Biochemist: Which surface of the target, a tail completion protein, does this nanobody cover? Here are the sequences.

Target: MTLNQIISTIQSASESHKQVNKFIVGELDFTEENLKYYPLIWLVPNGFNFDTEGKKVTYNFMLMVLDRHFESQTNMIEVLSDTALILQDIITLCKRNTYQDDVFFSVNGNAEAIMDNKADILAGYGVEINVEVPYSESYCDIPL

Starting nanobody: EVQLVESGGGLVQAGGSLRLSCVASGIGASLFFAAWYRQPPGNERDWVATILSRYTYYADSVKGRFTVSRDNAKNTLYLQMNSLEPEDTATYYCWDASRLIWGQGTLVTVSS

Predicted complex (target, then binder):
Amino acid sequence: MTLNQIISTIQSASESHKQVNKFIVGELDFTEENLKYYPLIWLVPNGFNFDTEGKKVTYNFMLMVLDRHFESQTNMIEVLSDTALILQDIITLCKRNTYQDDVFFSVNGNAEAIMDNKADILAGYGVEINVEVPYSESYCDIPL
Amino acid sequence: EVQLVESGGGLVQAGGSLRLSCVASGIGASLFFAAWYRQPPGNERDWVATILSRYTYYADSVKGRFTVSRDNAKNTLYLQMNSLEPEDTATYYCWDASRLIWGQGTLVTVSS
């Protein structure tokens, strides 16, 4: 499974969630069109590492769920509660959708709250995730 | 009602440094989710750096040379630009991603 296929898996899981309105990845094209739609999922690739002993490649990402509220009756705790569940659901869907593909999703550390304390407009959660895939040793696939 | 005002641009020799500032003013002003963009003469506006909460992200062309930071007490976003190159010549814009508003820009000219 390539980096592009991993990103597509996360995108499909995110977009299948009924509460998710927008998914963005990589370069930060924060156009008005992309930022009108919340809850927003933002995936940032953070590189990869080799485990040649275990024949694995691990891709690292920051996965964020952000939501915005404009209603005076909606409090920040409700936004945090909702975005925490969306984050967990996306990871669960990623694991379910790849359980037969020798692909291993894991969380690295804690999910951390993202809160705008001054404007009280934006809140969510972010977490580092690791995606472990088999390291291909196929000599025949090398473009020589 | 929230307004962004950039400052700190000017003429600098290659290899030099500048610090840009963007001050947010108005009721509920914050730069919690904000970015720097730049527009080189005769070109499109390019992304430079983003700050969301404590997380910072950089375009590859500036990574290691530029640093974005925020002073919440002053509602001010900073861009520290080091090891400047002539290719960094542009008008630099502050952008509030929470409210989708732009500042007026500040011109940076890097001479060879």
């Amino acid at each position: 499974m390539t980096l592009n296929q991993i990103i597509s898996t996360i995108q499909s899981a995110s977009e299948s969630h009924k509460q998710v309105n927008k998914f963005i990845v990589g370069e930060l094209d924060f156009t008005e069109e992309n930022l009108k739609y919340y809850p927003l999922i933002w995936l940032v690739p953070n590189g990869f590492n080799f485990d040649t002993e275990g024949k694995k490649v691990t891709y690292n990402f920051m996965l964020m769920v952000l939501d915005r509220h404009f209603e005076s009756q909606t409090n920040m705790i409700e936004v945090l509660s909702d975005t925490a569940l969306i984050l967990q659901d996306i990871i669960t869907l990623c694991k379910r959708n790849t359980y037969q593909d020798d692909v291993f999703f894991s969380v690295n550390g804690n999910a951390e709250a993202i809160m705008d304390n001054k404007a009280d407009i934006l809140a969510g959660y972010g977490v580092e995730i690791n995606v472990e895939v088999p390291y291909s040793e196929s000599y025949c696939d090398i473009p020589l | 009602e929230v307004q962004l005002v950039e400052s700190g641009g000017g003429l600098v020799q290659a290899g030099g440094s500048l610090r840009l500032s963007c001050v947010a003013s108005g009721i509920g002003a914050s730069l919690f989710f904000a970015a720097w963009y730049r527009q080189p003469p005769g070109n499109e506006r390019d992304w430079v750096a983003t700050i969301l909460s404590r997380y910072t992200y950089y375009a590859d062309s500036v990574k290691g040379r530029f640093t974005v930071s925020r002073d919440n007490a002053k509602n001010t976003l900073y861009l520290q630009m080091n090891s400047l190159e002539p290719e960094d010549t542009a008008t630099y814009y502050c952008w509030d991603a929470s409210r989708l508003i732009w500042g007026q820009g500040t011109l940076v000219t890097v001479s060879s």

Structural biologist: It covers a largely hydrophobic patch of target strands bearing W42, V44, M62, I114 and L122, along with the loop residues F30 and L35 and a charged loop from M115 to I121. Numbering is sequential along each chain, not an antibody scheme. All structures and outcomes here are computed predictions, with no binding measurements behind them.

Biochemist: Does the first step, F32->R, make the nanobody a weaker binder?

Structural biologist: Yes, it is predicted to be far weaker. In CDR1, F32 lies against target I114, M115, D116 and L122. With arginine there is no reliable pose to inspect, but a long, charged side chain may fit this spot poorly. The starting design remains the parent, the one we build on.

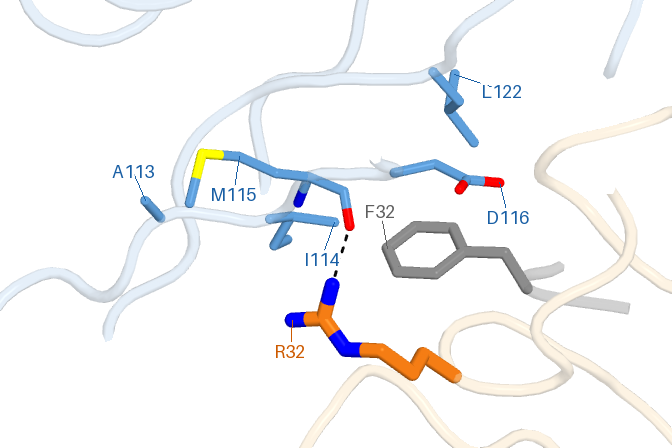
F32->R near target I114, M115, D116 and L122, with the old side chain gray, the new one orange and target residues blue. Here and below, any dashes link polar atoms that lie close in one sampled model; the text counts only contacts that most of the models share.

Biochemist: In the model, do G28->N, A29->Y and L52->V together tighten or loosen the complex?

Structural biologist: They tighten the modelled complex, and this becomes the parent. In CDR1, N28 grazes target K118 and A119, where glycine grazes only A119, and position 29 has no stable contact before or after. In CDR2, L52 rests on target W42, L66 and I114, while the shorter valine only brushes W42, M64 and I114.

Binder S30, T50 and Y57 gain packing on target K118, W42 and M64, respectively. Valine may let its neighbours settle closer, but no single mutation can take the credit.

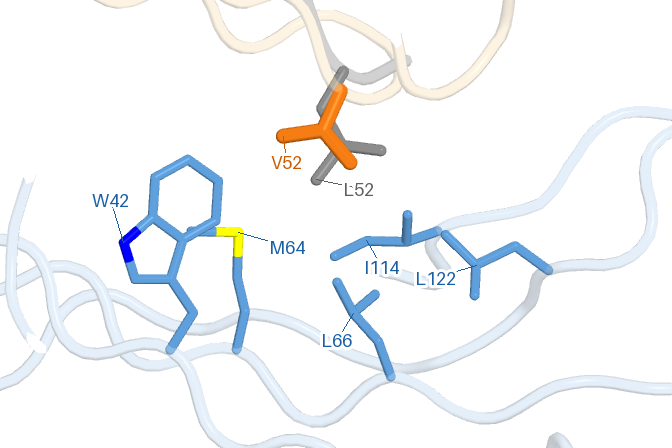
L52->V beside target W42, M64, L66 and I114.

Biochemist: Do R54->H, Y55->V and L100->W strengthen or weaken the complex?

Structural biologist: They weaken it greatly in the prediction, leaving no dependable pose. In the parent's CDR2, R54 forms a salt bridge with target E112, and Y55 hydrogen-bonds to that glutamate while lying on M62 and I114. In CDR3, L100 meets target K36. Losing both partners of E112 is a plausible cause, though the bulky tryptophan could contribute.

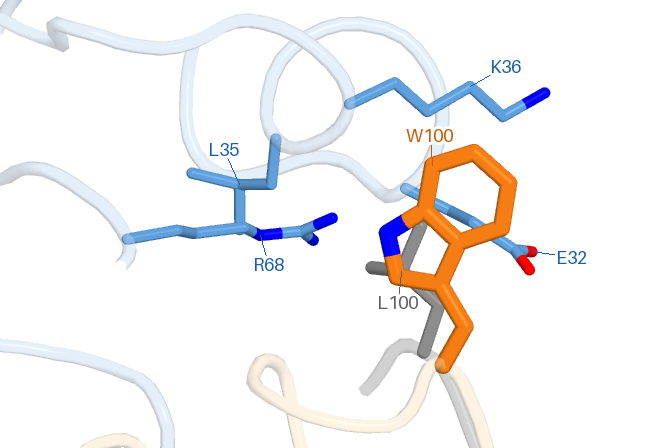
L100->W laid onto the parent's pose, near target E32, L35, K36 and R68.

Biochemist: Is the binder weaker with F33->L, Y55->F and Y57->R?

Structural biologist: Yes, much weaker, as computed. F33 in CDR1 reaches target F30, L35, W42, L66 and L122, whereas leucine keeps only F30. Binder F55 lacks the hydroxyl that bonds to target E112 and makes no lasting contact. In CDR2, R57 keeps target V44 but trades the tyrosine's W42 and M64 for a salt bridge to E27 and a hydrogen bond to the P45 backbone.

Among other shifts, framework R70 loses its salt bridge to target D116. The new polar contacts apparently cannot repay the combined losses.

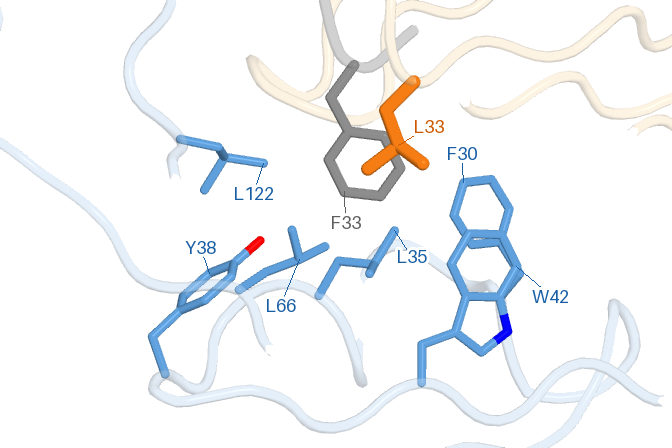
F33->L among target F30, L35, W42, L66 and L122.

Biochemist: Do F32->G, Y55->R and Y57->N tighten or loosen the modelled complex?

Structural biologist: They loosen it severely, and the model cannot place the nanobody with confidence. Three rings disappear: F32 from the target loop around D116, Y55 from target M62, I114 and E112, and Y57 from target W42, V44 and M64. Polar replacements probably cover the hydrophobic strands poorly, but the three effects cannot be separated.

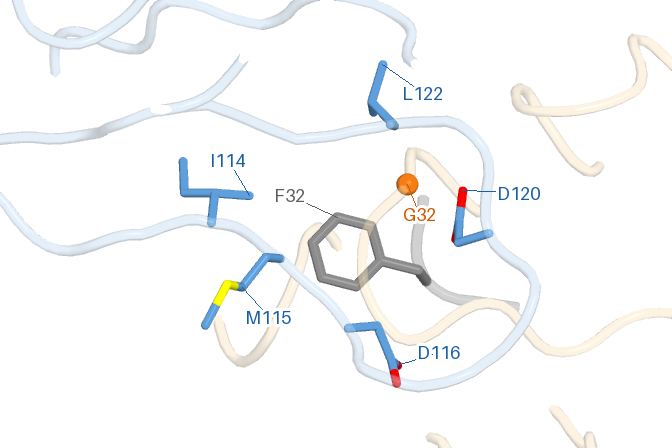
F32->G laid onto the parent's pose, with target I114, M115, D116, D120 and L122.

Biochemist: Does S98->R strengthen or weaken the complex?

Structural biologist: It is predicted to weaken it sharply, with no convincing pose. S98 in CDR3 makes a backbone hydrogen bond to target R68 and sits against I121. Arginine has the same backbone, so I suspect its bulk, or its positive charge near target R68.

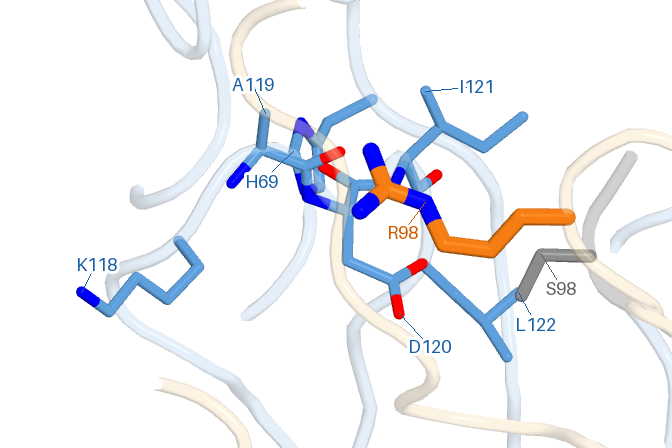
S98->R laid onto the parent's pose, near target H69, D120 and I121.

Biochemist: Would F33->Y, W95->K and A97->Q make a weaker binder?

Structural biologist: Yes, far weaker by prediction, and no trustworthy pose emerges. In the parent, F33 and CDR3's W95 both press on target F30 and L35, while A97 skims those two and Y38. Each mutation brings a polar or charged group to this greasy patch, which is probably costly to bury, though the blame cannot be divided.

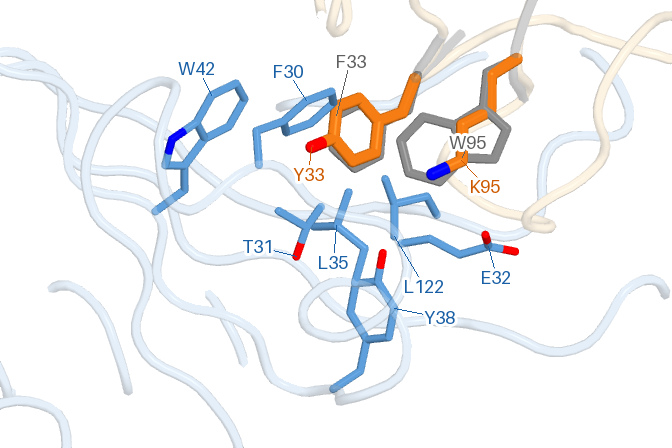
F33->Y and W95->K laid onto the parent's pose, with target F30, E32, L35 and W42.

Biochemist: In the model, does Y29->H tighten or loosen the complex?

Structural biologist: It loosens the modelled complex. Neither ring holds a steady contact with the target. The salt bridge from binder R70 to target D116 disappears, which might reflect a shift in CDR1, but the local contacts do not explain the result.

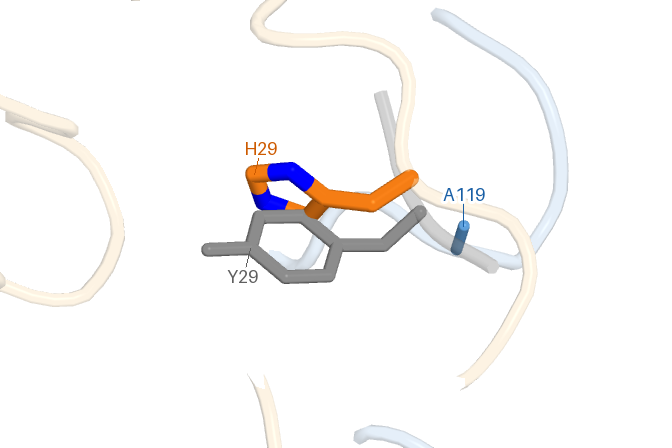
Y29->H near target A119.

Biochemist: Does F32->W strengthen or weaken it?

Structural biologist: It weakens the predicted complex greatly. Phenylalanine contacts target I114, M115, D116, D120 and L122, while tryptophan keeps only M115 and D116, and binder R70 again loses its salt bridge. A larger ring touching less of the target suggests that room here is limited.

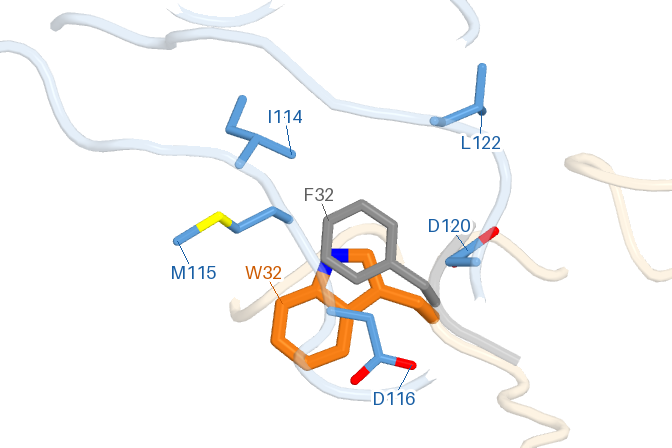
F32->W beside target I114, M115, D116, D120 and L122.

Biochemist: Does Y57->T leave us with a weaker binder?

Structural biologist: Yes, weaker binding is expected. Tyrosine spreads over W42, V44 and M64 on the target's strands, whereas threonine only just reaches V44. Binder W102 also loses its hydrogen bond to target E32. Threonine seems too short to cover this surface.

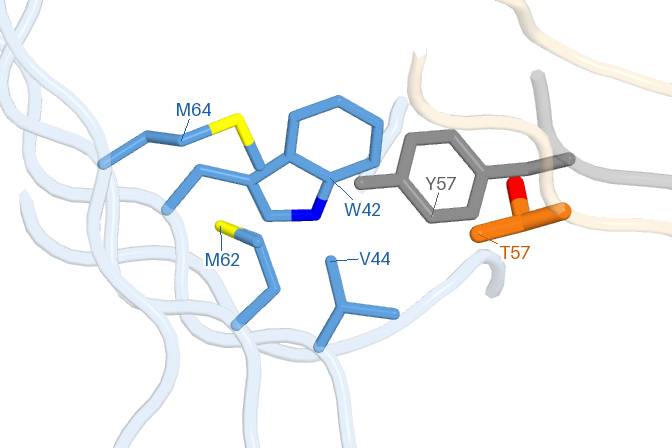
Y57->T with target W42, V44, M62 and M64.

Biochemist: Do F33->L, S53->G and S98->T tighten or loosen the computed complex?

Structural biologist: They loosen it drastically, with no pose predicted reliably. The parent's F33 spans hydrophobic target residues from F30 to L122, its S53 in CDR2 grazes target I114, and its S98 meets target R68 and I121. Lost ring packing, a floppier CDR2 or crowding by threonine's methyl could each matter. F33->L appears in two poor variants, but never alone.

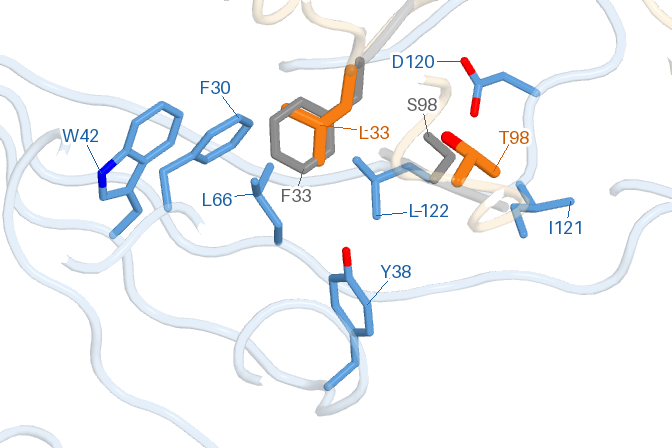
F33->L and S98->T laid onto the parent's pose, with target F30, W42, I121 and L122.

Biochemist: Does A97->V strengthen or weaken the complex?

Structural biologist: It weakens it in the model. Alanine lightly touches target F30, L35 and Y38, and valine packs properly against L35. However, binder F33 loses target L35, and binder W95 loses target F30. Valine appears to win its contact by displacing larger neighbours.

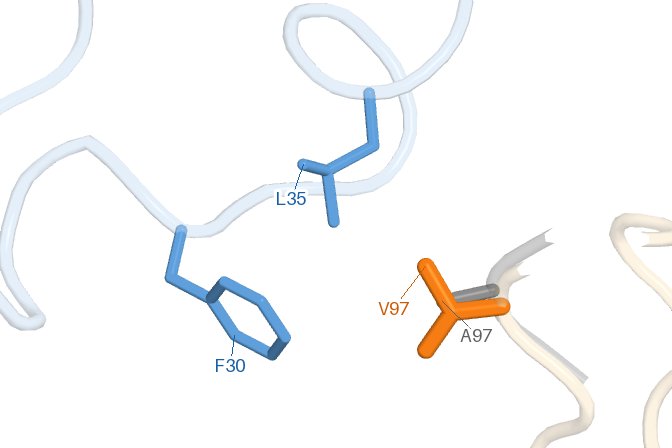
A97->V beside target F30 and L35.

Biochemist: I wonder whether N28->Y makes the binder weaker.

Structural biologist: Yes, it is predicted to be weaker. Both side chains only skim target K118 and A119, so the contacts offer no explanation.

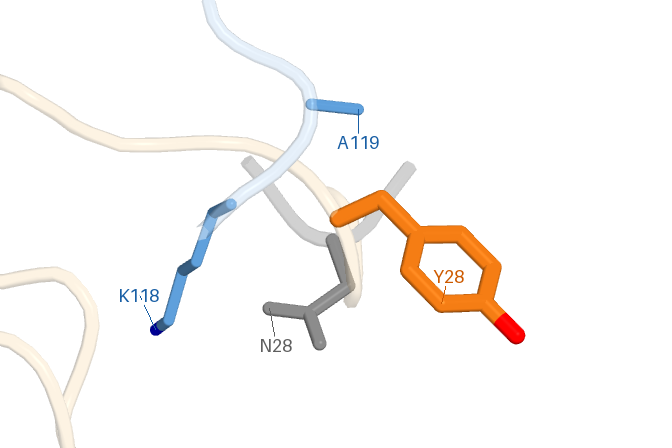
N28->Y near target K118 and A119.

Biochemist: Does W95->V tighten or loosen the complex?

Structural biologist: It loosens the computed complex. Tryptophan covers target F30, E32 and L35, while valine retains only F30. Binder F33 and Y37 pick up contacts around target L28 and F30, but binder R70 and W102 lose their links to target D116 and E32. Being hydrophobic seems insufficient here without the ring's breadth.

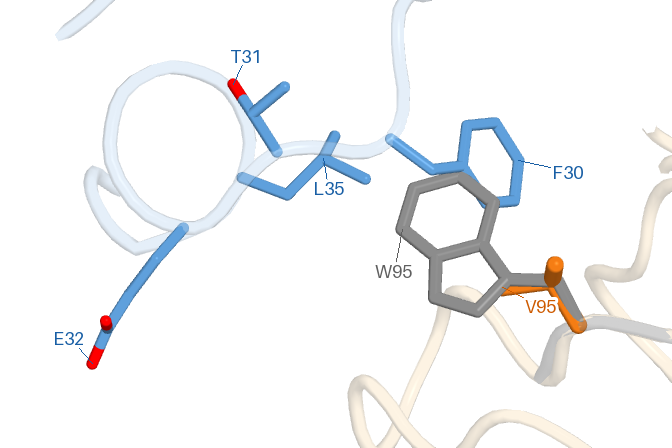
W95->V with target F30, T31, E32 and L35.

Biochemist: Does F32->A strengthen or weaken the complex?

Structural biologist: It strengthens the predicted complex, and this replaces the parent from the second step. Alanine gives up the ring's packing on target I114, M115 and L122, keeps D116, and makes a backbone hydrogen bond to D120.

The surrounding interface rearranges. Binder F33 leaves target F30, L35 and W42 and gains I114, binder V52 gains target F30, and framework W47 gains target L28. I infer that a small side chain lets CDR1 settle against the target loop, which fits the poor results with arginine and tryptophan. Glycine is small too, but it comes with the loss of two tyrosines, so it is no clean test.

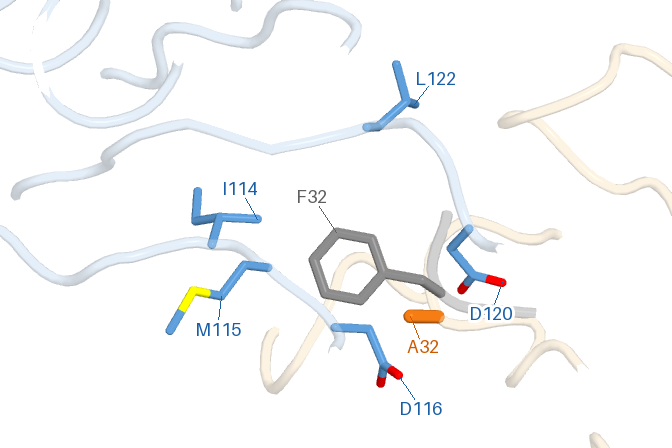
F32->A beside target I114, M115, D116, D120 and L122.

Biochemist: Does T50->R make this parent a weaker binder?

Structural biologist: Yes, far weaker in the prediction, with no credible pose. T50 in CDR2 sits against target F30. That hydrophobic contact probably has no room for a long, charged side chain, and the parent keeps threonine.

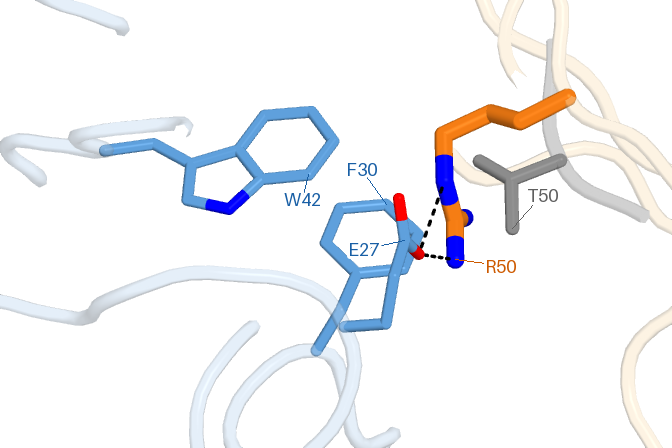
T50->R near target E27, F30 and W42.

Biochemist: Which design comes out best overall?

Structural biologist: The one carrying G28->N, A29->Y, F32->A and L52->V. It is predicted to be far better than the start, with moderate confidence in its interface.

Its sequence is: EVQLVESGGGLVQAGGSLRLSCVASGINYSLAFAAWYRQPPGNERDWVATIVSRYTYYADSVKGRFTVSRDNAKNTLYLQMNSLEPEDTATYYCWDASRLIWGQGTLVTVSS

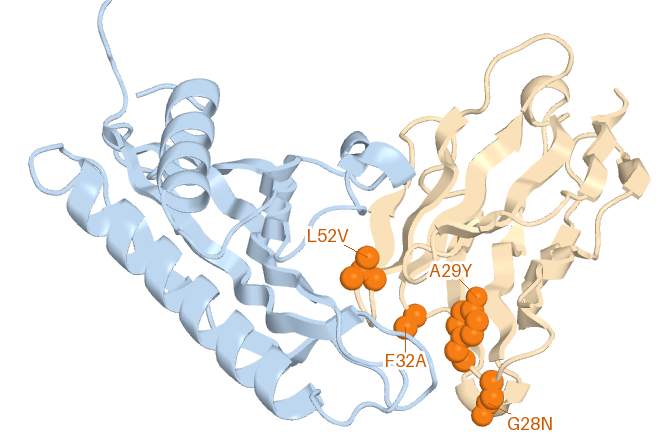
The whole final complex, with the target pale blue, the binder pale orange and side chains that differ from the start as orange spheres.

Biochemist: So what does this target want from a binder?

Structural biologist: The predictions favor aromatic side chains over its hydrophobic surface: binder Y57 on target W42 and V44, and binder W95 on target F30 and L35. Single mutations support both. They also favor keeping binder F33 on target I114 and L122, and binder R54 and Y55 paired with target E112, though that evidence comes from combined mutations.

The target's charged loop takes polar partners. In the best design, binder S30 and R70 engage target D116, the backbones of binder N28 and A32 bond to target A119 and D120, respectively, and binder Y29 now lies against those same two residues.

Around these anchors, the predictions favor compact binder residues: A32, T50, A97, S98 and, less certainly, V52. They argue against arginine at 32, 50 or 98, extra bulk at 32 or 97, and shrinking the rings at 57 or 95.